# Mutating a helical minibinder against SufU

The binder covered a mostly helical surface of SufU, a bacterial zinc-dependent sulfurtransferase. This surface joined a helix near the N-terminus, a short cysteine-serine-isoleucine stretch, and a later segment where a phenylalanine lay between basic side chains. The binder, a 71-residue minibinder, laid two helices across it.

Target sequence: MNDLDDLYREIILDHYKNPRNQGVLEGPTVHAQEGFNPLCGDEVTIYAQVEDGVVVDIKITGQGCSISRSSASLMSQAIKGQPIEEVKATVSRFKRMIAVEESEGEPEQIDLRVVGELAALQGVVKFPVRIKCATLPWNTLMIALEDAQAH

Starting binder sequence: GEAELAELDRMWDTLMDMGSRKMARYAELVRLGDDDFSEVDRMEAAADEYHDAFDRKLAAFTREERAREAQ

In silico complex, binder last:
């Protein structure tokens, strides 16, 4: 057992037990989107407050497995306060990390702590059935951001 | 408590081991040119069931911790 496996377990449990940015948002710049995963019954609602192309706040509600709940929490922490274009880059990196494909040529200026915590979800590649649990909040967020950019 | 946390830790380790063994078996079958993946499918199903058991234990532990904090 290596120390990374222990760290990854602790991150998943912490984010499940103490979800970041849990709650709802209301207001004229808030874009809300529901997401469902029928395979495992997970559901999530993302409330993204978008102002001047920046996700200035985010709140999340929902229920689901340890993977979807921790993924939503980790996502909210990683993207809060970021411009939408940086959020899109983060979404792309996360999806490559869990799709088992080798990622090449990623020139990254990354907060290593944030990337390291997201790495806790890379073990999901061992369980293809659970990949949709991990991606649900991220896919739901992108729909909310697309709505924000269209209006 | 500590006893429930230790059980969750052991279950997580077991889950990761089940996933790793499934991946190794898949890789072995590919190397041998064997196209019968029925054993790998059974290993996947077993891991998924175990993951559900882990999630149930984690949810119960979380409810108990919140109940103690709320008094």
């Amino acid at each position: 057992m290596n120390d990374l496996d222990d760290l990854y377990r602790e991150i998943i449990l912490d984010h499940y037990k103490n979800p970041r940015n849990q709650g709802v948002l209301e207001g004229p710049t808030v874009h809300a989107q529901e997401g469902f995963n029928p395979l495992c019954g997970d559901e999530v609602t993302i409330y993204a407050q978008v102002e001047d192309g920046v996700v200035v706040d985010i709140k999340i509600t929902g229920q689901g497995c340890s993977i979807s709940r921790s993924s939503a929490s980790l996502m909210s922490q990683a993207i809060k306060g970021q411009p939408i274009e940086e959020v899109k880059a983060t979404v792309s990196r996360f999806k490559r990390m869990i799709a088992v494909e080798e990622s090449e040529g990623e020139p990254e200026q990354i907060d290593l702590r944030v990337v390291g915590e997201l790495a806790a979800l890379q073990g999901v590649v061992k369980f293809p059935v659970r990949i949709k649990c991990a991606t649900l909040p991220w896919n739901t967020l992108m729909i909310a951001l697309e709505d924000a950019q269209a209006h | 408590g500590e006893a429930e946390l230790a059980e969750l830790d052991r279950m997580w380790d077991t889950l990761m081991d089940m996933g790793s063994r499934k991946m190794a078996r898949y890789a072995e079958l590919v190397r041998l040119g064997d196209d019968d993946f029925s054993e790998v499918d059974r290993m996947e199903a077993a891991a998924d069931e175990y993951h559900d058991a882990f999630d149930r234990k984690l949810a119960a532990f979380t409810r108990e911790e919140r109940a103690r904090e709320a008094q």

All structures and outcomes described here were computed from models of the interface, not measured.

## Round 1: Arg66→His

When Arg66→His was introduced into the starting design, predicted binding improved. Near the end of binder helix 2, the arginine had hydrogen-bonded to the backbone of target Lys17 but sat close to target Arg69. Histidine kept that bond, and binder Thr62 gained contact with the same lysine. The largely neutral ring probably relieved repulsion between the positive charges. The mutation was carried forward.

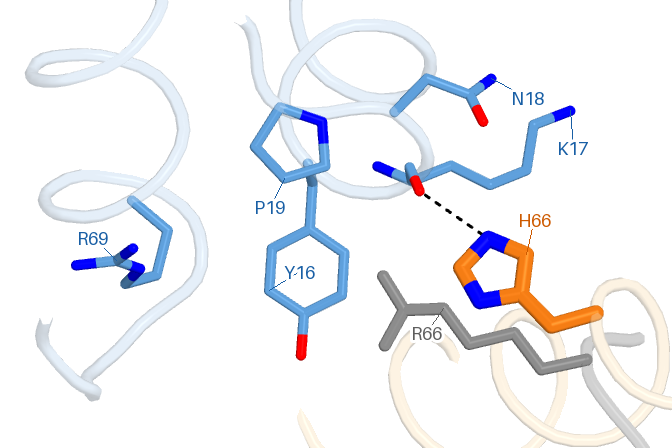
Arg66→His, with the old side chain in gray, the new one in orange, and target residues including Lys17 and Arg69 in blue. Each close-up shows one of several predicted models, with close polar atoms joined by dashes; a bond that most other predictions lack is treated as absent in the text.

## Round 2: Asp55→Met

For Asp55→Met, predicted binding was far lower than for the best design so far. On binder helix 2, the aspartate had rested against target Cys65 and Ser66, hydrogen-bonded to the serine's backbone and side chain, and formed a salt bridge with target Arg130. The variant could not be placed reliably on SufU, plausibly because methionine cannot replace those polar interactions. Asp55 stayed.

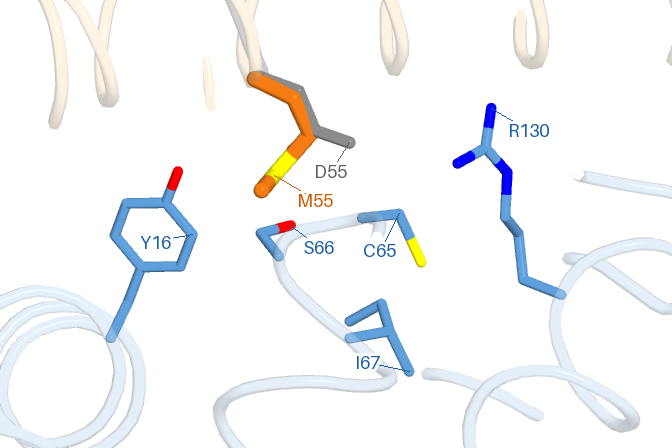
Asp55→Met, overlaid on the earlier design's pose beside target Cys65, Ser66 and Arg130.

## Round 3: Ser20→Tyr, Glu44→Trp and Ala59→Trp

Together, Ser20→Tyr, Glu44→Trp and Ala59→Trp were predicted to reduce affinity sharply. Binder Ser20, on helix 1, had hydrogen-bonded to target Lys126, while Glu44 and Ala59 on helix 2 only grazed target Pro128 and Tyr16, respectively. No dependable bound arrangement emerged. The large rings may have crowded the interface, but none could be blamed individually, and all were discarded.

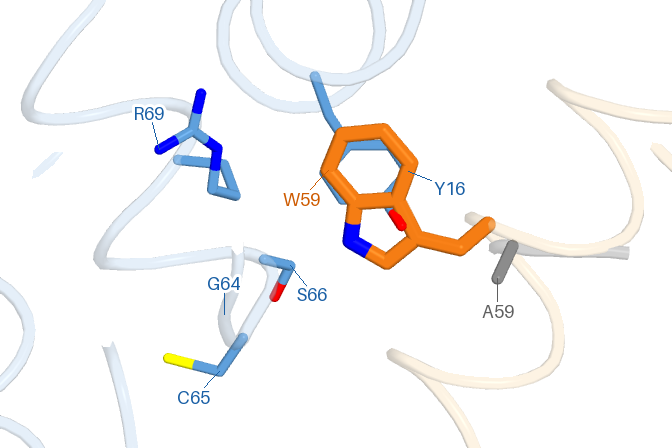
Ala59→Trp, overlaid on the earlier design's pose near target Tyr16, Cys65 and Arg69.

## Round 4: Leu15→Phe

Relative to the best design so far, Leu15→Phe seemed to favor complex formation in the model. Both side chains reached from binder helix 1 to target Phe127, and an aromatic partner may have suited that ring better. Elsewhere, binder Asp13 and Phe54 gained packing against target Arg9 and Leu13, respectively. Target Arg130 gained a hydrogen bond with binder His51 but lost its salt bridge to binder Asp55. Phe15 was adopted.

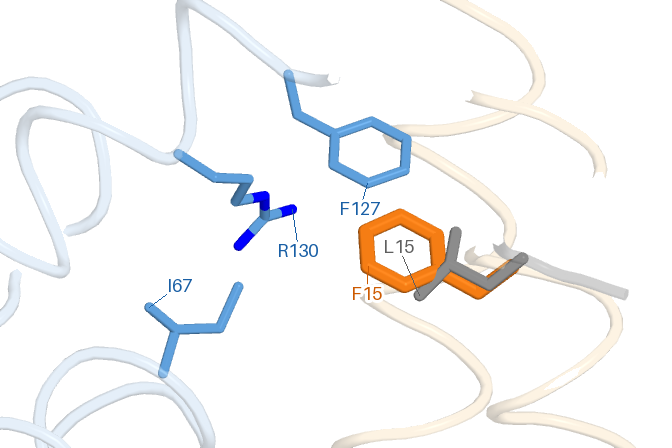
Leu15→Phe beside target Ile67, Phe127 and Arg130.

## Round 5: Asp9→Arg

When Asp9→Arg was added, computed binding improved. The aspartate on binder helix 1 had formed a salt bridge with the target's Arg9. The new arginine still lay against that residue, despite their like charges, but also packed and formed a salt bridge with target Glu10. Reaching this acidic neighbor apparently outweighed the repulsion. The mutation joined His66 and Phe15 in the best design so far.

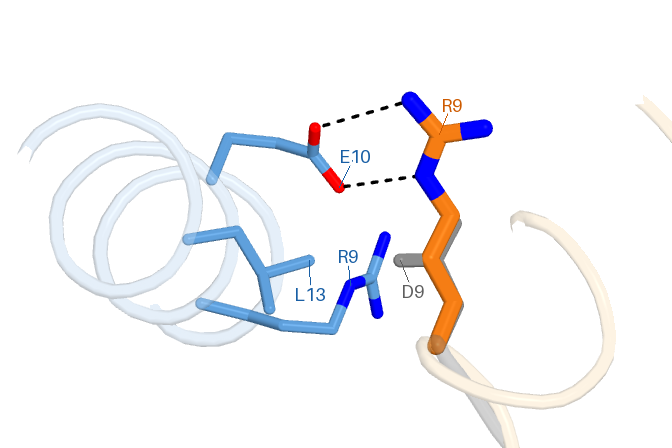
Binder Asp9→Arg with target Arg9, Glu10 and Leu13.

## Round 6: Asp52→Ala

For Asp52→Ala, predicted binding was steady. This helix 2 position gave up its salt bridge with target Arg130 and made no lasting contact in return, while binder Asp48 lost a backbone hydrogen bond to the same arginine. Asp48 still supplied a countercharge, which may explain the tolerance. The alanine was not kept.

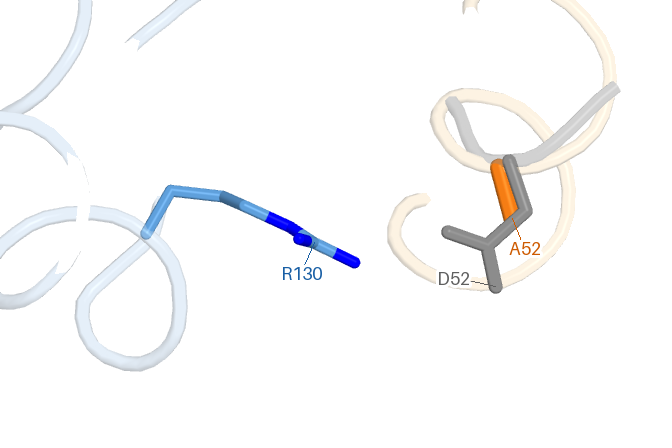
Asp52→Ala beside target Arg130.

## Round 7: His51→Phe

His51→Phe, compared with the best design so far, was predicted to preserve affinity. In the middle of binder helix 2, either ring lay against target Cys65, Ile67 and Arg130, but phenylalanine lacked histidine's hydrogen bonds to target Ser66 and Arg130. Binder Asp48 also lost its backbone hydrogen bond, and binder Phe54 left target Leu13. Nonpolar packing may have offset these losses. His51 remained in place.

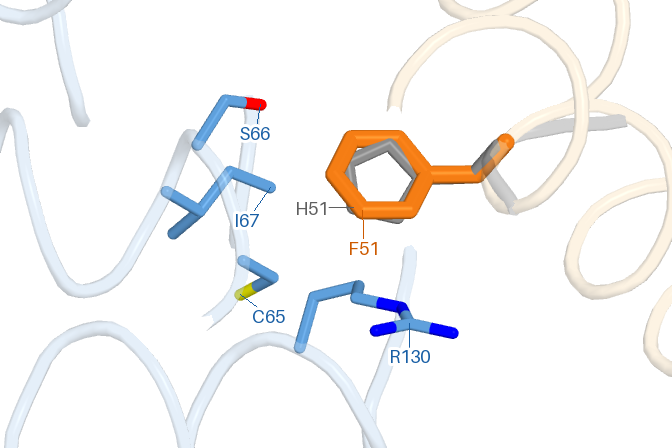
His51→Phe among target Cys65, Ser66, Ile67 and Arg130.

## Round 8: Asp55→Val

In the prediction, Asp55→Val seemed to disfavor complex formation. Valine still touched target Cys65 and Ser66, but the hydrogen bonds to the serine vanished. Binder Met16 gained contacts, while binder Asp48, His51 and Thr62 each lost an interaction. Taken with the methionine result, this suggested that the site needed a hydrogen-bond acceptor as well as packing. The aspartate was retained.

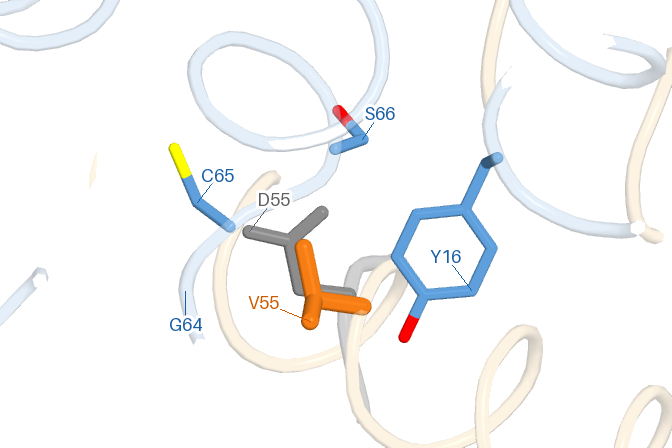
Asp55→Val near target Tyr16, Cys65 and Ser66.

## Round 9: Asp48→Asn

When Asp48→Asn was introduced, modelled binding held steady. On binder helix 2, the amide replaced a salt bridge to target Arg130 with a hydrogen bond and preserved the backbone bond, although binder Phe54 lost touch with target Leu13. A neutral polar partner seemed sufficient, perhaps because binder Asp52 still offered a negative charge. The mutation was not carried forward.

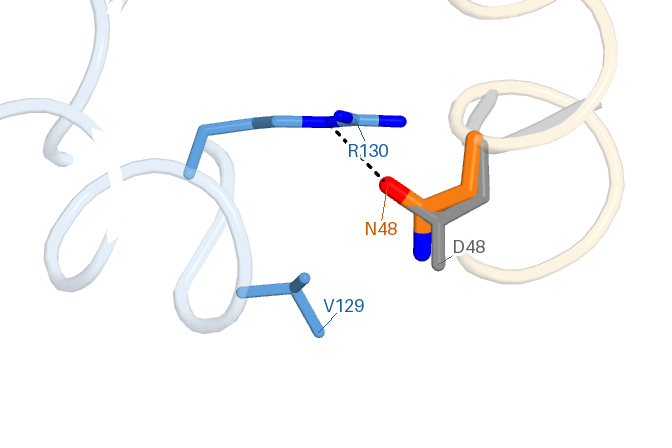
Asp48→Asn beside target Val129 and Arg130.

## Round 10: Lys22→Asp

For Lys22→Asp, computed binding was about the same. The lysine on binder helix 1 had donated a hydrogen bond to the backbone of target Lys126, whereas the shorter aspartate found no stable partner. Packing also lapsed between binder Arg9 and target Glu10, and between binder Phe54 and target Leu13. These interactions apparently contributed little overall. Lys22 stayed.

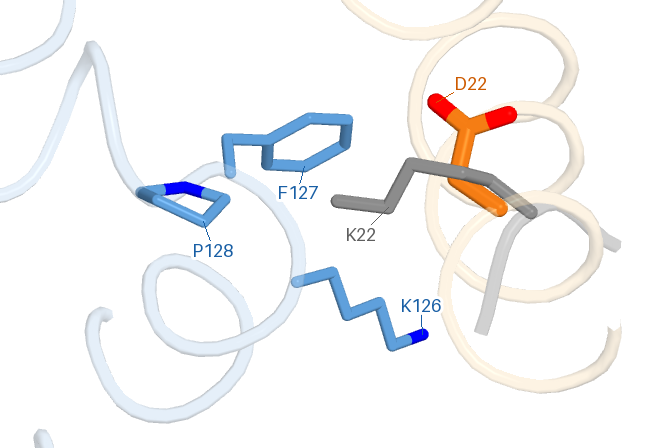
Lys22→Asp near target Lys126, Phe127 and Pro128.

## Round 11: Met16→Gly, Asp48→Glu and Leu58→Thr

Met16→Gly, Asp48→Glu and Leu58→Thr were together predicted to reduce affinity greatly. Binder Met16 had covered target Phe127, binder Asp48 had paired with target Arg130, and binder Leu58 had leaned on target Leu13 and Tyr16. The variant had no trustworthy position on SufU. Lost hydrophobic surface and a helix loosened by glycine were possible causes, but the mutations were not separated. None was kept.

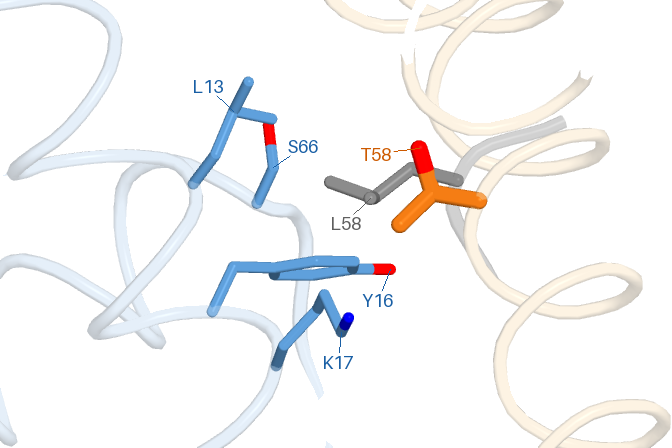
Leu58→Thr with target Leu13, Tyr16, Lys17 and Ser66.

## Round 12: His51→Trp

Relative to the best design so far, His51→Trp was predicted to disfavor complex formation. Tryptophan still met target Ile67 and Arg130 but lost histidine's hydrogen bonds and its contact with target Cys65. Although binder Trp12 now reached Ile67, binder Asp48 and Asp52 both lost their salt bridges to Arg130. Since phenylalanine had been tolerated, the larger indole probably disturbed the arrangement around that arginine. It was set aside.

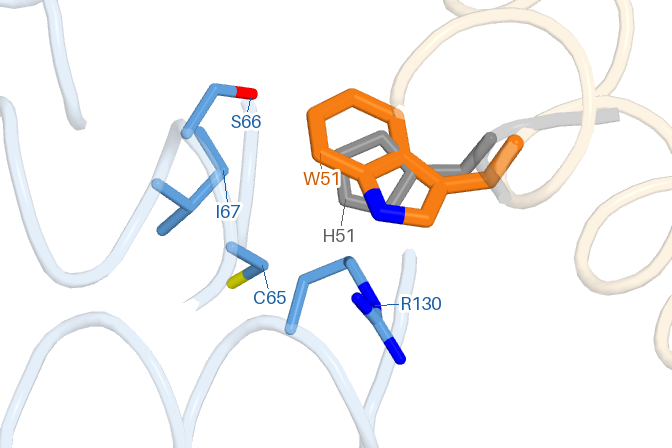
His51→Trp among target Cys65, Ser66, Ile67 and Arg130.

## Round 13: Phe15→Leu, His51→Phe and Phe61→Trp

When Phe15→Leu, His51→Phe and Phe61→Trp were introduced together, predicted binding improved. Binder Leu15 stayed against target Phe127, and Trp61 on binder helix 2 stayed against target Lys17. Binder Phe51 gave up histidine's hydrogen bonds and contact with target Cys65, but reached Phe127 alongside target Ile67 and Arg130.

Binder Trp12, Glu44 and Asp48 gained packing with target Ile67, Pro128 and Val129, respectively. Meanwhile, Asp48 lost its bonds to Arg130, and binder Arg9 its packing against target Glu10. Broader nonpolar contact may explain the gain, but no single mutation earned the credit: Phe51 alone had been neutral, Leu15 had trailed Phe15, and Trp61 was never tried alone. All three were carried forward.

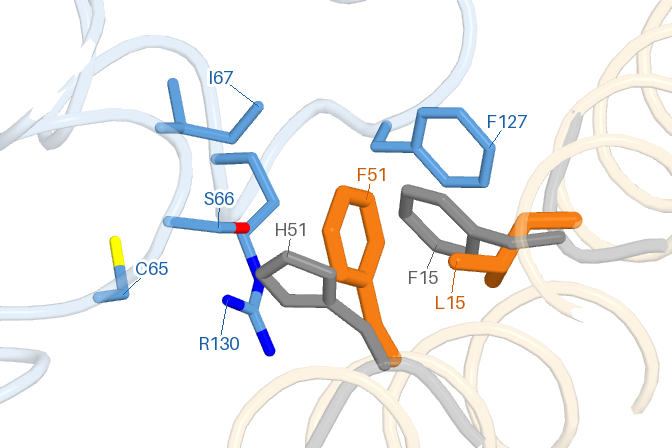
His51→Phe and Phe15→Leu around target Ile67, Phe127 and Arg130.

## Round 14: Phe54→Met, Asp55→Trp and Leu58→Met

For Phe54→Met, Asp55→Trp and Leu58→Met, all on binder helix 2, predicted binding was far lower. Met54 left target Leu13 and only brushed target Ser66, while Met58 added Leu13 to leucine's contacts. Trp55 lay against target Tyr16, Cys65 and Ser66 without aspartate's hydrogen bonds or its salt bridge to target Arg130, which had returned in the best design so far.

Binder Asp48 regained its bonds to Arg130, but binder Glu44, Phe51 and Thr62 lost packing. The result fitted a need for Asp55 without isolating it, and the set was dropped.

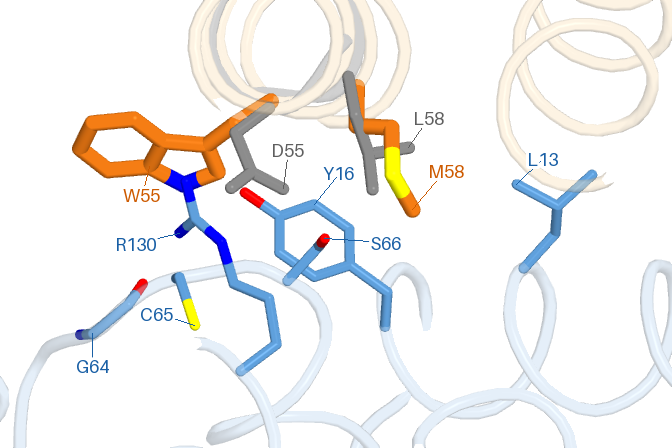
Asp55→Trp and Leu58→Met near target Leu13, Tyr16, Cys65 and Ser66.

## Round 15: Arg9→Asp, Leu15→Tyr and Phe51→Met

Compared with the best design so far, Arg9→Asp, Leu15→Tyr and Phe51→Met were jointly predicted to reduce affinity. Binder Asp9 paired with target Arg9 instead of Glu10, and binder Tyr15 still met target Phe127. Binder Met51 held on to target Arg130 but lost Ile67 and Phe127.

The packing that binder Trp12, Glu44 and Asp48 had gained in round 13 disappeared, although Asp48 bonded to Arg130 again and binder Met16 reached target Gly123. Both thinner packing and the reversal of round 5 could have contributed. None of these mutations was retained.

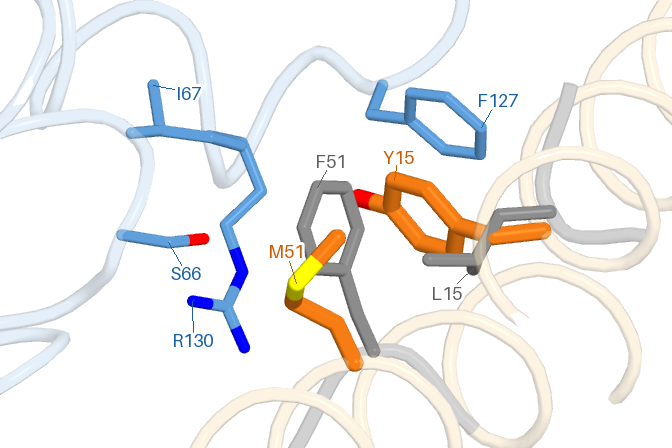
Phe51→Met and Leu15→Tyr around target Ile67, Phe127 and Arg130.

## Round 16: Met16→Asp

In the model, Met16→Asp seemed to leave complex formation unaffected. This position on binder helix 1 exchanged packing against target Phe127 for a salt bridge with target Lys126, while bringing a negative charge close to target Asp5. The gain and the costs may have cancelled. Met16 stayed.

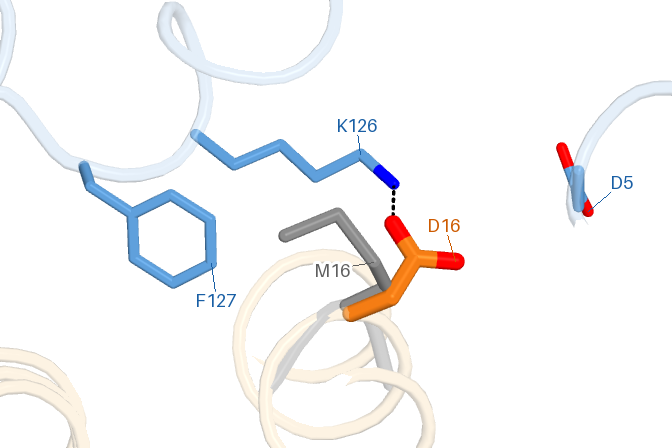
Met16→Asp with target Asp5, Lys126 and Phe127.

## The best design overall

The design from round 13 ranked highest, with a confidently modelled interface and far better predicted binding than the start. It differed from the start by Asp9→Arg, His51→Phe, Phe61→Trp and Arg66→His.

Final binder sequence: GEAELAELRRMWDTLMDMGSRKMARYAELVRLGDDDFSEVDRMEAAADEYFDAFDRKLAAWTREEHAREAQ

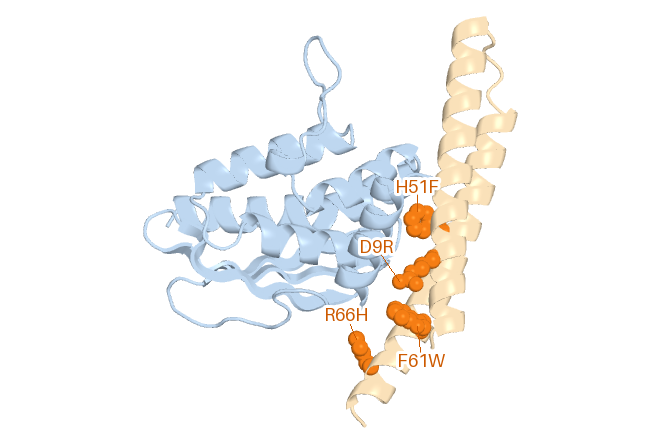
The whole final complex, with the target in pale blue, the binder in pale orange, and side chains that differ from the start as orange spheres.

## What SufU wanted from a binder

The predictions most clearly favored aspartate at binder position 55, hydrogen-bonded to target Ser66. They also favored hydrophobic cover over target Ile67 and Phe127, supplied by binder Trp12, leucine or phenylalanine at 15, and a single ring at 51. Toward the ends of the interface, they preferred arginine at 9, reaching target Glu10, and histidine over arginine at 66, beside target Lys17 and Arg69. Tryptophan at 61 was supported only in combination.

Binder positions 16, 22, 48 and 52 each tolerated a substitution, though the results suggested keeping an acidic partner for target Arg130. The predictions argued against nonpolar residues at 55 and tryptophan at 51. They also disfavored adding large rings at 20, 44 and 59 together, and the combination that trimmed 16 and 58 while lengthening 48.